# Designing a nanobody against a glutaredoxin family protein

The target was a glutaredoxin family protein from the Cyanobacteriota/Melainabacteria group, and the binder was a nanobody (VHH) of 125 residues. The structures here were modeled, so every effect on binding should be read as a prediction and not a measurement.

Target sequence: MNCFSVFEKLWQRLKPQVESSRFAGFDLTKQPDELVLYKFDRCIFCQRVMGFIRQHQLPVSYRDVQETPAYRQELFQLTGRTQVPCLVIDGQPMLESADIVAYLRHIYVSADKPTHAS

Starting nanobody: EVQLLESGGGLVQPGGSLRLSCAASGRTSSLILMGWFRQAPGKGREFVATITTEDDFTYYGDSVKGRFTISRDNSKNTAYLQMNSLRAEDTAVYYCAAGNPETYDSEDEKSYEYWGQGTQVTVSS

Residues are numbered sequentially along each chain, without an antibody numbering scheme.

The starting design sat over a target loop spanning Phe40 to Cys43 and the helix that follows it. From CDR1, Ile32 lay against the target's Phe45 and Leu33 against its Ile44. From CDR2, Thr52, Phe57 and Tyr59 gathered around Ile44, while Asp55 formed a salt bridge with the target's Arg48.

CDR3 covered the loop. Its Tyr104 rested on the target's Phe40, Cys43 and Gln83, its Asp105 and Glu107 paired with Arg42, and its Ser106 hydrogen bonded to the target backbone. Each mutant below was made from, and compared with, the best design so far.

## 1. G99A

Changing the binder's Gly99 in CDR3 to alanine gave a mutant predicted to bind worse. Neither residue made steady contact with the target, so the contacts did not explain the result. Glycine allows backbone shapes that alanine resists, and CDR3 may have depended on that freedom. The mutation was dropped.

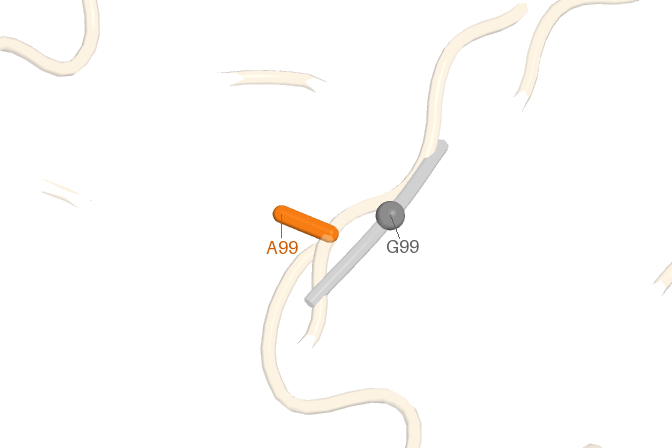
G99A, with no target residue near enough to draw; in the close-ups the old side chain is gray, the new one orange and target residues blue. Dashes in these pictures mark polar contacts in a single prediction; the text follows the consensus of the predictions, so the two can differ.

## 2. F57G

F57G, in CDR2, was predicted to destabilize the complex severely. The phenylalanine had lain across Ile44, Gln47 and Arg48 on the target helix, and without it the model could not place the binder reliably. The ring probably supplied an important nonpolar cover for that helix, which glycine could not provide. Phe57 stayed.

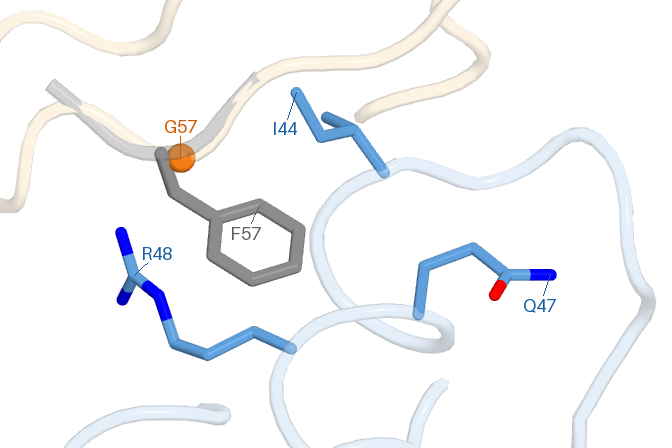
F57G laid onto the earlier design's pose, beside target Ile44, Gln47 and Arg48.

## 3. T103I

With T103I in CDR3, the nanobody was expected to be a weaker binder. Thr103 had no steady partner on the target, and the mutant's binding position was uncertain, so no particular contact could be blamed. The starting design remained the best so far.

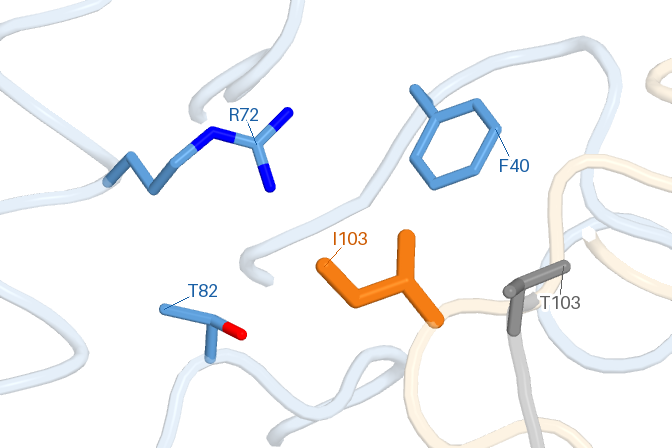
T103I near target Phe40, Arg72 and Thr82.

## 4. S106N

The CDR3 mutation S106N was predicted to make binding far worse. Ser106 had nestled against the target's Ile44 and hydrogen bonded to the backbone of Arg42 and Ile44, including a backbone-to-backbone bond with Arg42. The mutant had no dependable modeled arrangement. Asparagine can also form hydrogen bonds, but it was probably too large for so close an approach, and serine was retained.

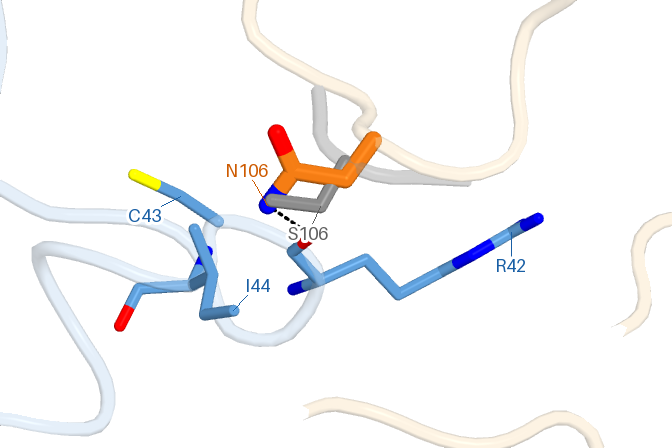
S106N with target Arg42, Cys43 and Ile44.

## 5. T50N

T50N, in CDR2, was predicted to destabilize the complex. Both threonine and asparagine only grazed the target's Ile44, but in the mutant the binder's Ser106 lost its packing against that residue. The larger polar amide may have disturbed the fit around this hydrophobic side chain. The mutation was not kept.

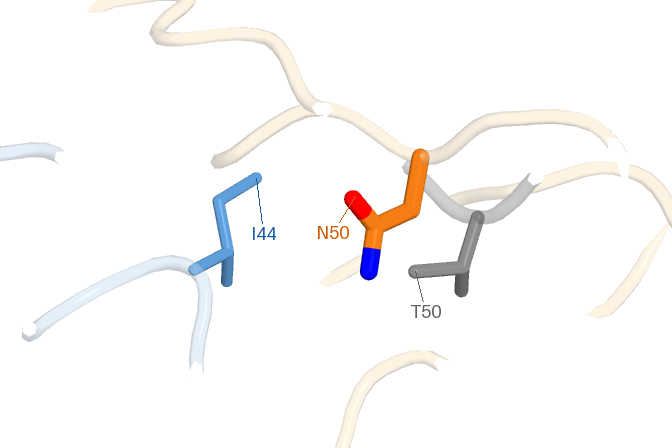
T50N beside target Ile44.

## 6. F57W, Y59A and S106T

Combining F57W and Y59A in CDR2 with S106T in CDR3 produced what was expected to be a much weaker binder. All three original residues had contacted the target's Ile44, and Tyr59 had also lain against Arg42 and Gln47. The mutant could not be positioned with confidence. It enlarged one ring, removed another and added a methyl group near the target backbone, and any of these could have been responsible. None was carried forward.

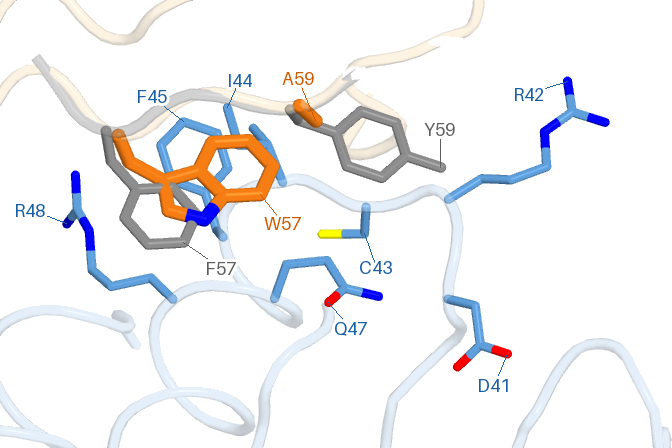
F57W and Y59A laid onto the earlier design's pose, with target residues including Arg42, Ile44, Gln47 and Arg48.

## 7. T52I

The CDR2 mutant T52I was predicted to bind better. Threonine had reached only the target's Ile44, whereas isoleucine also met Phe45 and Arg48. Elsewhere, the binder's Tyr104 gained contact with the target's Val84. Trading a hydroxyl for more hydrocarbon probably suited the nonpolar face of the helix. This mutant became the best design so far.

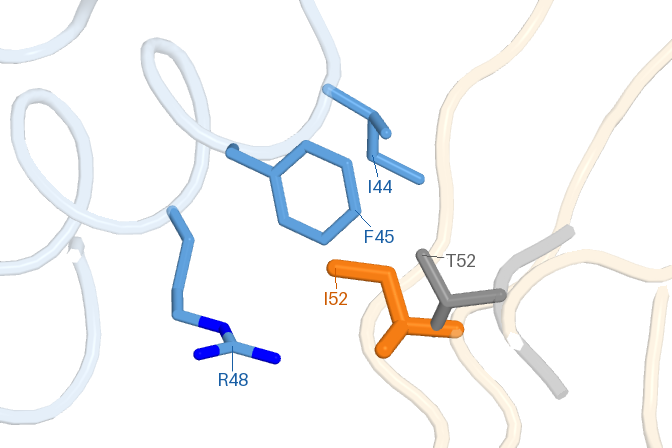
T52I with target Ile44, Phe45 and Arg48.

## 8. P101R

P101R, in CDR3, was predicted to stabilize the complex. Proline had rested on the target's Phe45, which arginine merely brushed. The neighboring Glu102 now lay against Phe45, although it also came close to the like charge of the target's Glu96. The binder's Tyr104 shifted its packing from Gln83 toward Phe40.

Since arginine itself made so little contact, the benefit may have come from CDR3 rearranging once the rigid proline was gone. The mutation was kept alongside T52I.

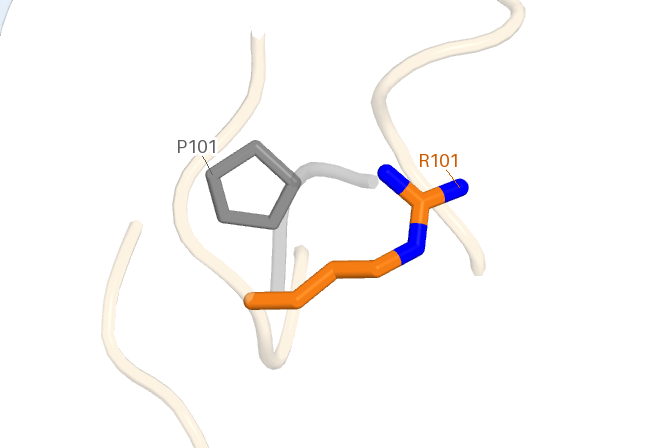
P101R, with the old binder laid onto the new pose and no target residue near enough to draw.

## 9. T103S

With T103S, the nanobody was predicted to bind about as well as before. Threonine and serine both sat at the fringe of the target's Cys43 and Phe45, so threonine's methyl group apparently contributed little. The best design so far was unchanged.

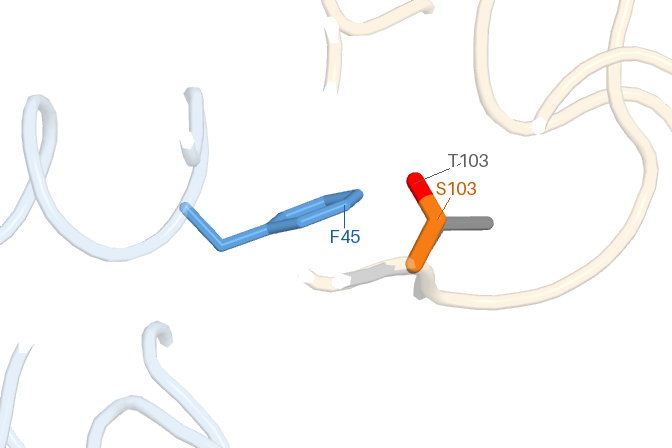
T103S beside target Phe45.

## 10. T50S

T50S left the predicted stability of the complex essentially unchanged. In this background Thr50 sat snugly against the target's Ile44, and serine loosened that contact. Meanwhile, the binder's Glu102 gained contact with the target's Glu96 and a hydrogen bond to the backbone of Ser97. Position 50 seemed to tolerate a smaller side chain more readily than the larger asparagine. Threonine was retained.

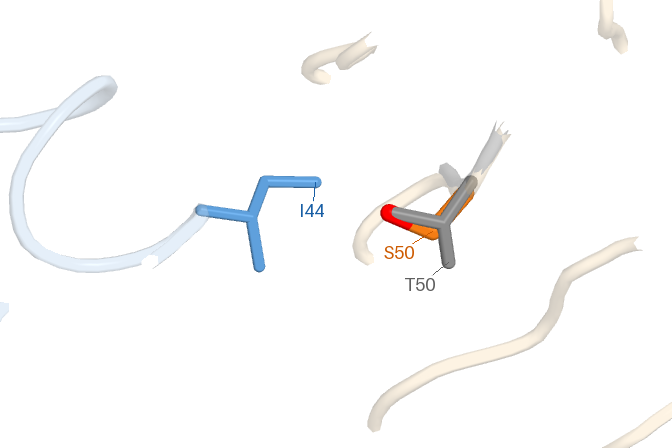
T50S next to target Ile44.

## 11. D105G

Replacing Asp105 in CDR3 with glycine was expected to yield a far weaker binder. The aspartate had lain against the target's Phe40 and Arg42 and formed a salt bridge with the arginine. Glycine only skimmed this loop, and the binder's Tyr104 lost its packing against Phe40 and Val84.

The binder's Asp62 picked up a salt bridge with Arg42, but that did not make up the loss. Asp105 therefore seemed both to pair a charge and to hold its aromatic neighbor in place. The mutation was dropped.

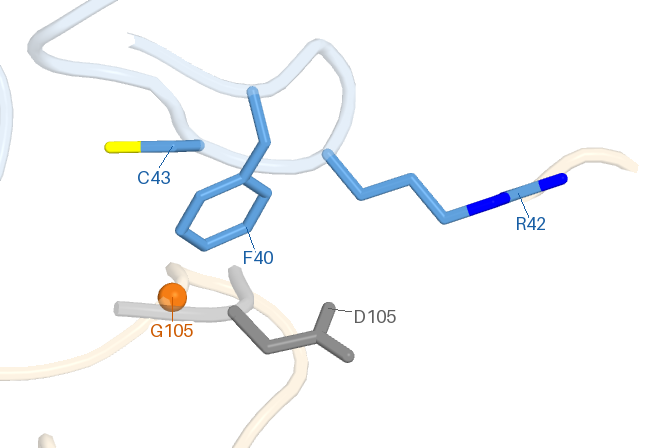
D105G with target Phe40, Arg42 and Cys43.

## 12. T50W, T103A and S106Q

Together, T50W, T103A and S106Q were predicted to destabilize the complex greatly. No reliable binding position emerged. Tryptophan and glutamine added bulk where small residues had fitted against the target's Ile44, while alanine replaced a residue with only marginal contacts. Crowding was a plausible cause, consistent with S106N, but the individual effects could not be separated. All three were discarded.

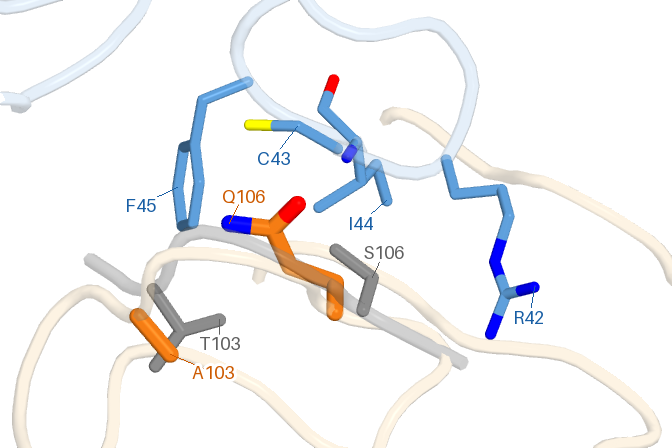
S106Q and T103A laid onto the earlier design's pose, with target Arg42, Cys43, Ile44 and Phe45.

## 13. I51V, Y59F and Y104F

The mutant carrying I51V and Y59F in CDR2 and Y104F in CDR3 was predicted to bind worse. Position 51 still made only glancing contact with the target's Ile44, and Phe59 preserved the tyrosine's contacts with Arg42, Ile44 and Gln47.

Phe104 likewise stayed against the target's Phe40, Val65 and Val84, but it lacked the hydrogen bonds that Tyr104 had by then formed with Gln66 and Arg72. The missing hydroxyl was the likeliest explanation, though Y104F was not tested alone. The set was not kept.

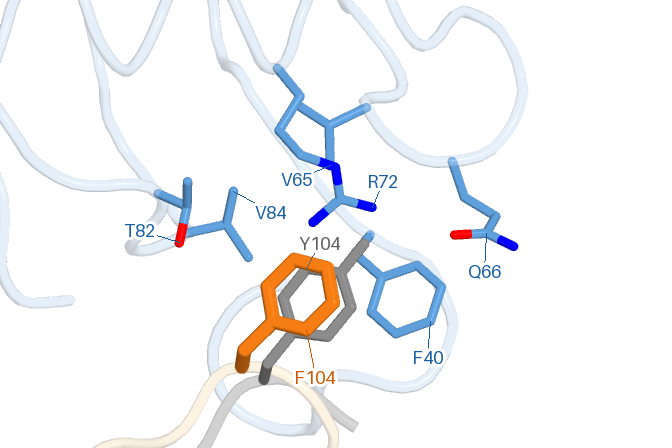
Y104F among target Phe40, Val65, Gln66, Arg72, Thr82 and Val84.

## 14. N100T, E102H and T103I

N100T, E102H and T103I, all in CDR3, gave what was expected to be a stronger binder. Position 100 had no steady target contact before or after. His102 kept the contact with the target's Phe45, added Gln83, and exchanged a hydrogen bond with Ser97 for one to the backbone of Val84. It also removed the like-charge pairing with Glu96. Ile103 settled against Phe45, while the binder's Ile32 and Ser106 lost their packing against Phe45 and Ile44, respectively.

Charge relief and better coverage of Phe45 may both have helped, but no single mutation could be credited. T103I alone had been unfavorable in the starting design, which suggested that its effect depended on its neighbors. All three were carried forward.

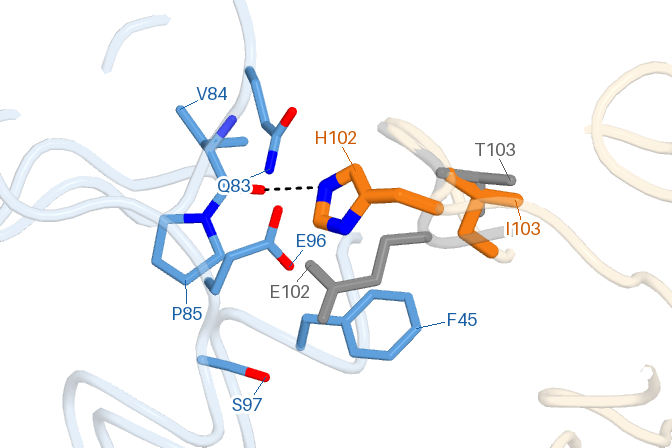
E102H and T103I with target Phe45, Gln83, Val84, Pro85, Glu96 and Ser97.

## 15. I32T

I32T, in CDR1, was predicted to destabilize the complex. Isoleucine had still lightly touched the target's Phe45, whereas threonine made no steady contact, although the binder's Ser106 regained its packing against Ile44. Even a peripheral hydrophobic residue may have helped to shield Phe45 or support the nearby loops. Ile32 was retained.

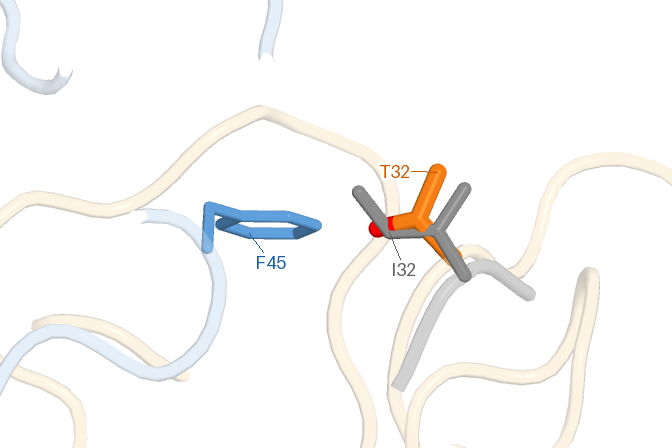
I32T near target Phe45.

## What this target wants from a binder

The best design overall was mutant 14, which carried T52I, N100T, P101R, E102H and T103I. It was predicted to bind far better than the starting design, and its interface was modeled with confidence.

Final nanobody: EVQLLESGGGLVQPGGSLRLSCAASGRTSSLILMGWFRQAPGKGREFVATIITEDDFTYYGDSVKGRFTISRDNSKNTAYLQMNSLRAEDTAVYYCAAGTRHIYDSEDEKSYEYWGQGTQVTVSS

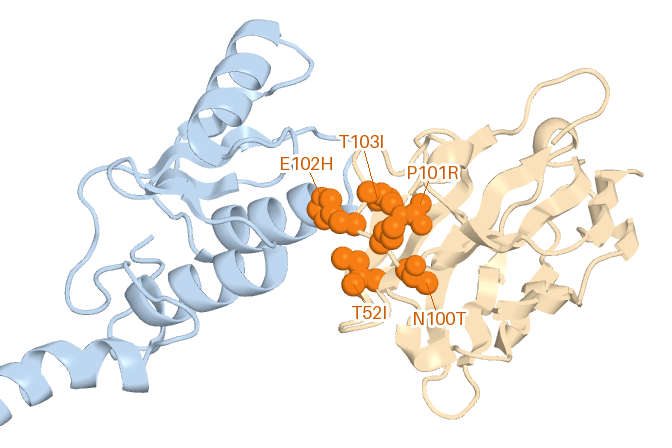
The final complex, with the target pale blue, the binder pale orange and side chains that differ from the start as orange spheres.

The predictions favored nonpolar coverage of the target helix around Ile44 and Phe45. The binder supplied this through Ile52, aromatic rings at 57 and 59, and Leu33, His102 and Ile103 against Phe45, with Ile32 at the edge. They also favored acidic partners for the target's arginines: Asp105 and Glu107 for Arg42, and Glu54 and Asp55 for Arg48. Of these, only Asp105 was tested by mutation.

In CDR3, the preferred arrangement had a small serine at 106 bonding to the target backbone and a tyrosine at 104 offering both a ring and a hydroxyl. Glycine was favored over alanine at 99, and arginine over proline at 101.

The predictions argued against stripping the side chains from 57 or 105 and against enlarging 50 or 106. More tentatively, they discouraged losing the hydroxyl at 104 or leaving an acid at 102 beside the target's Glu96.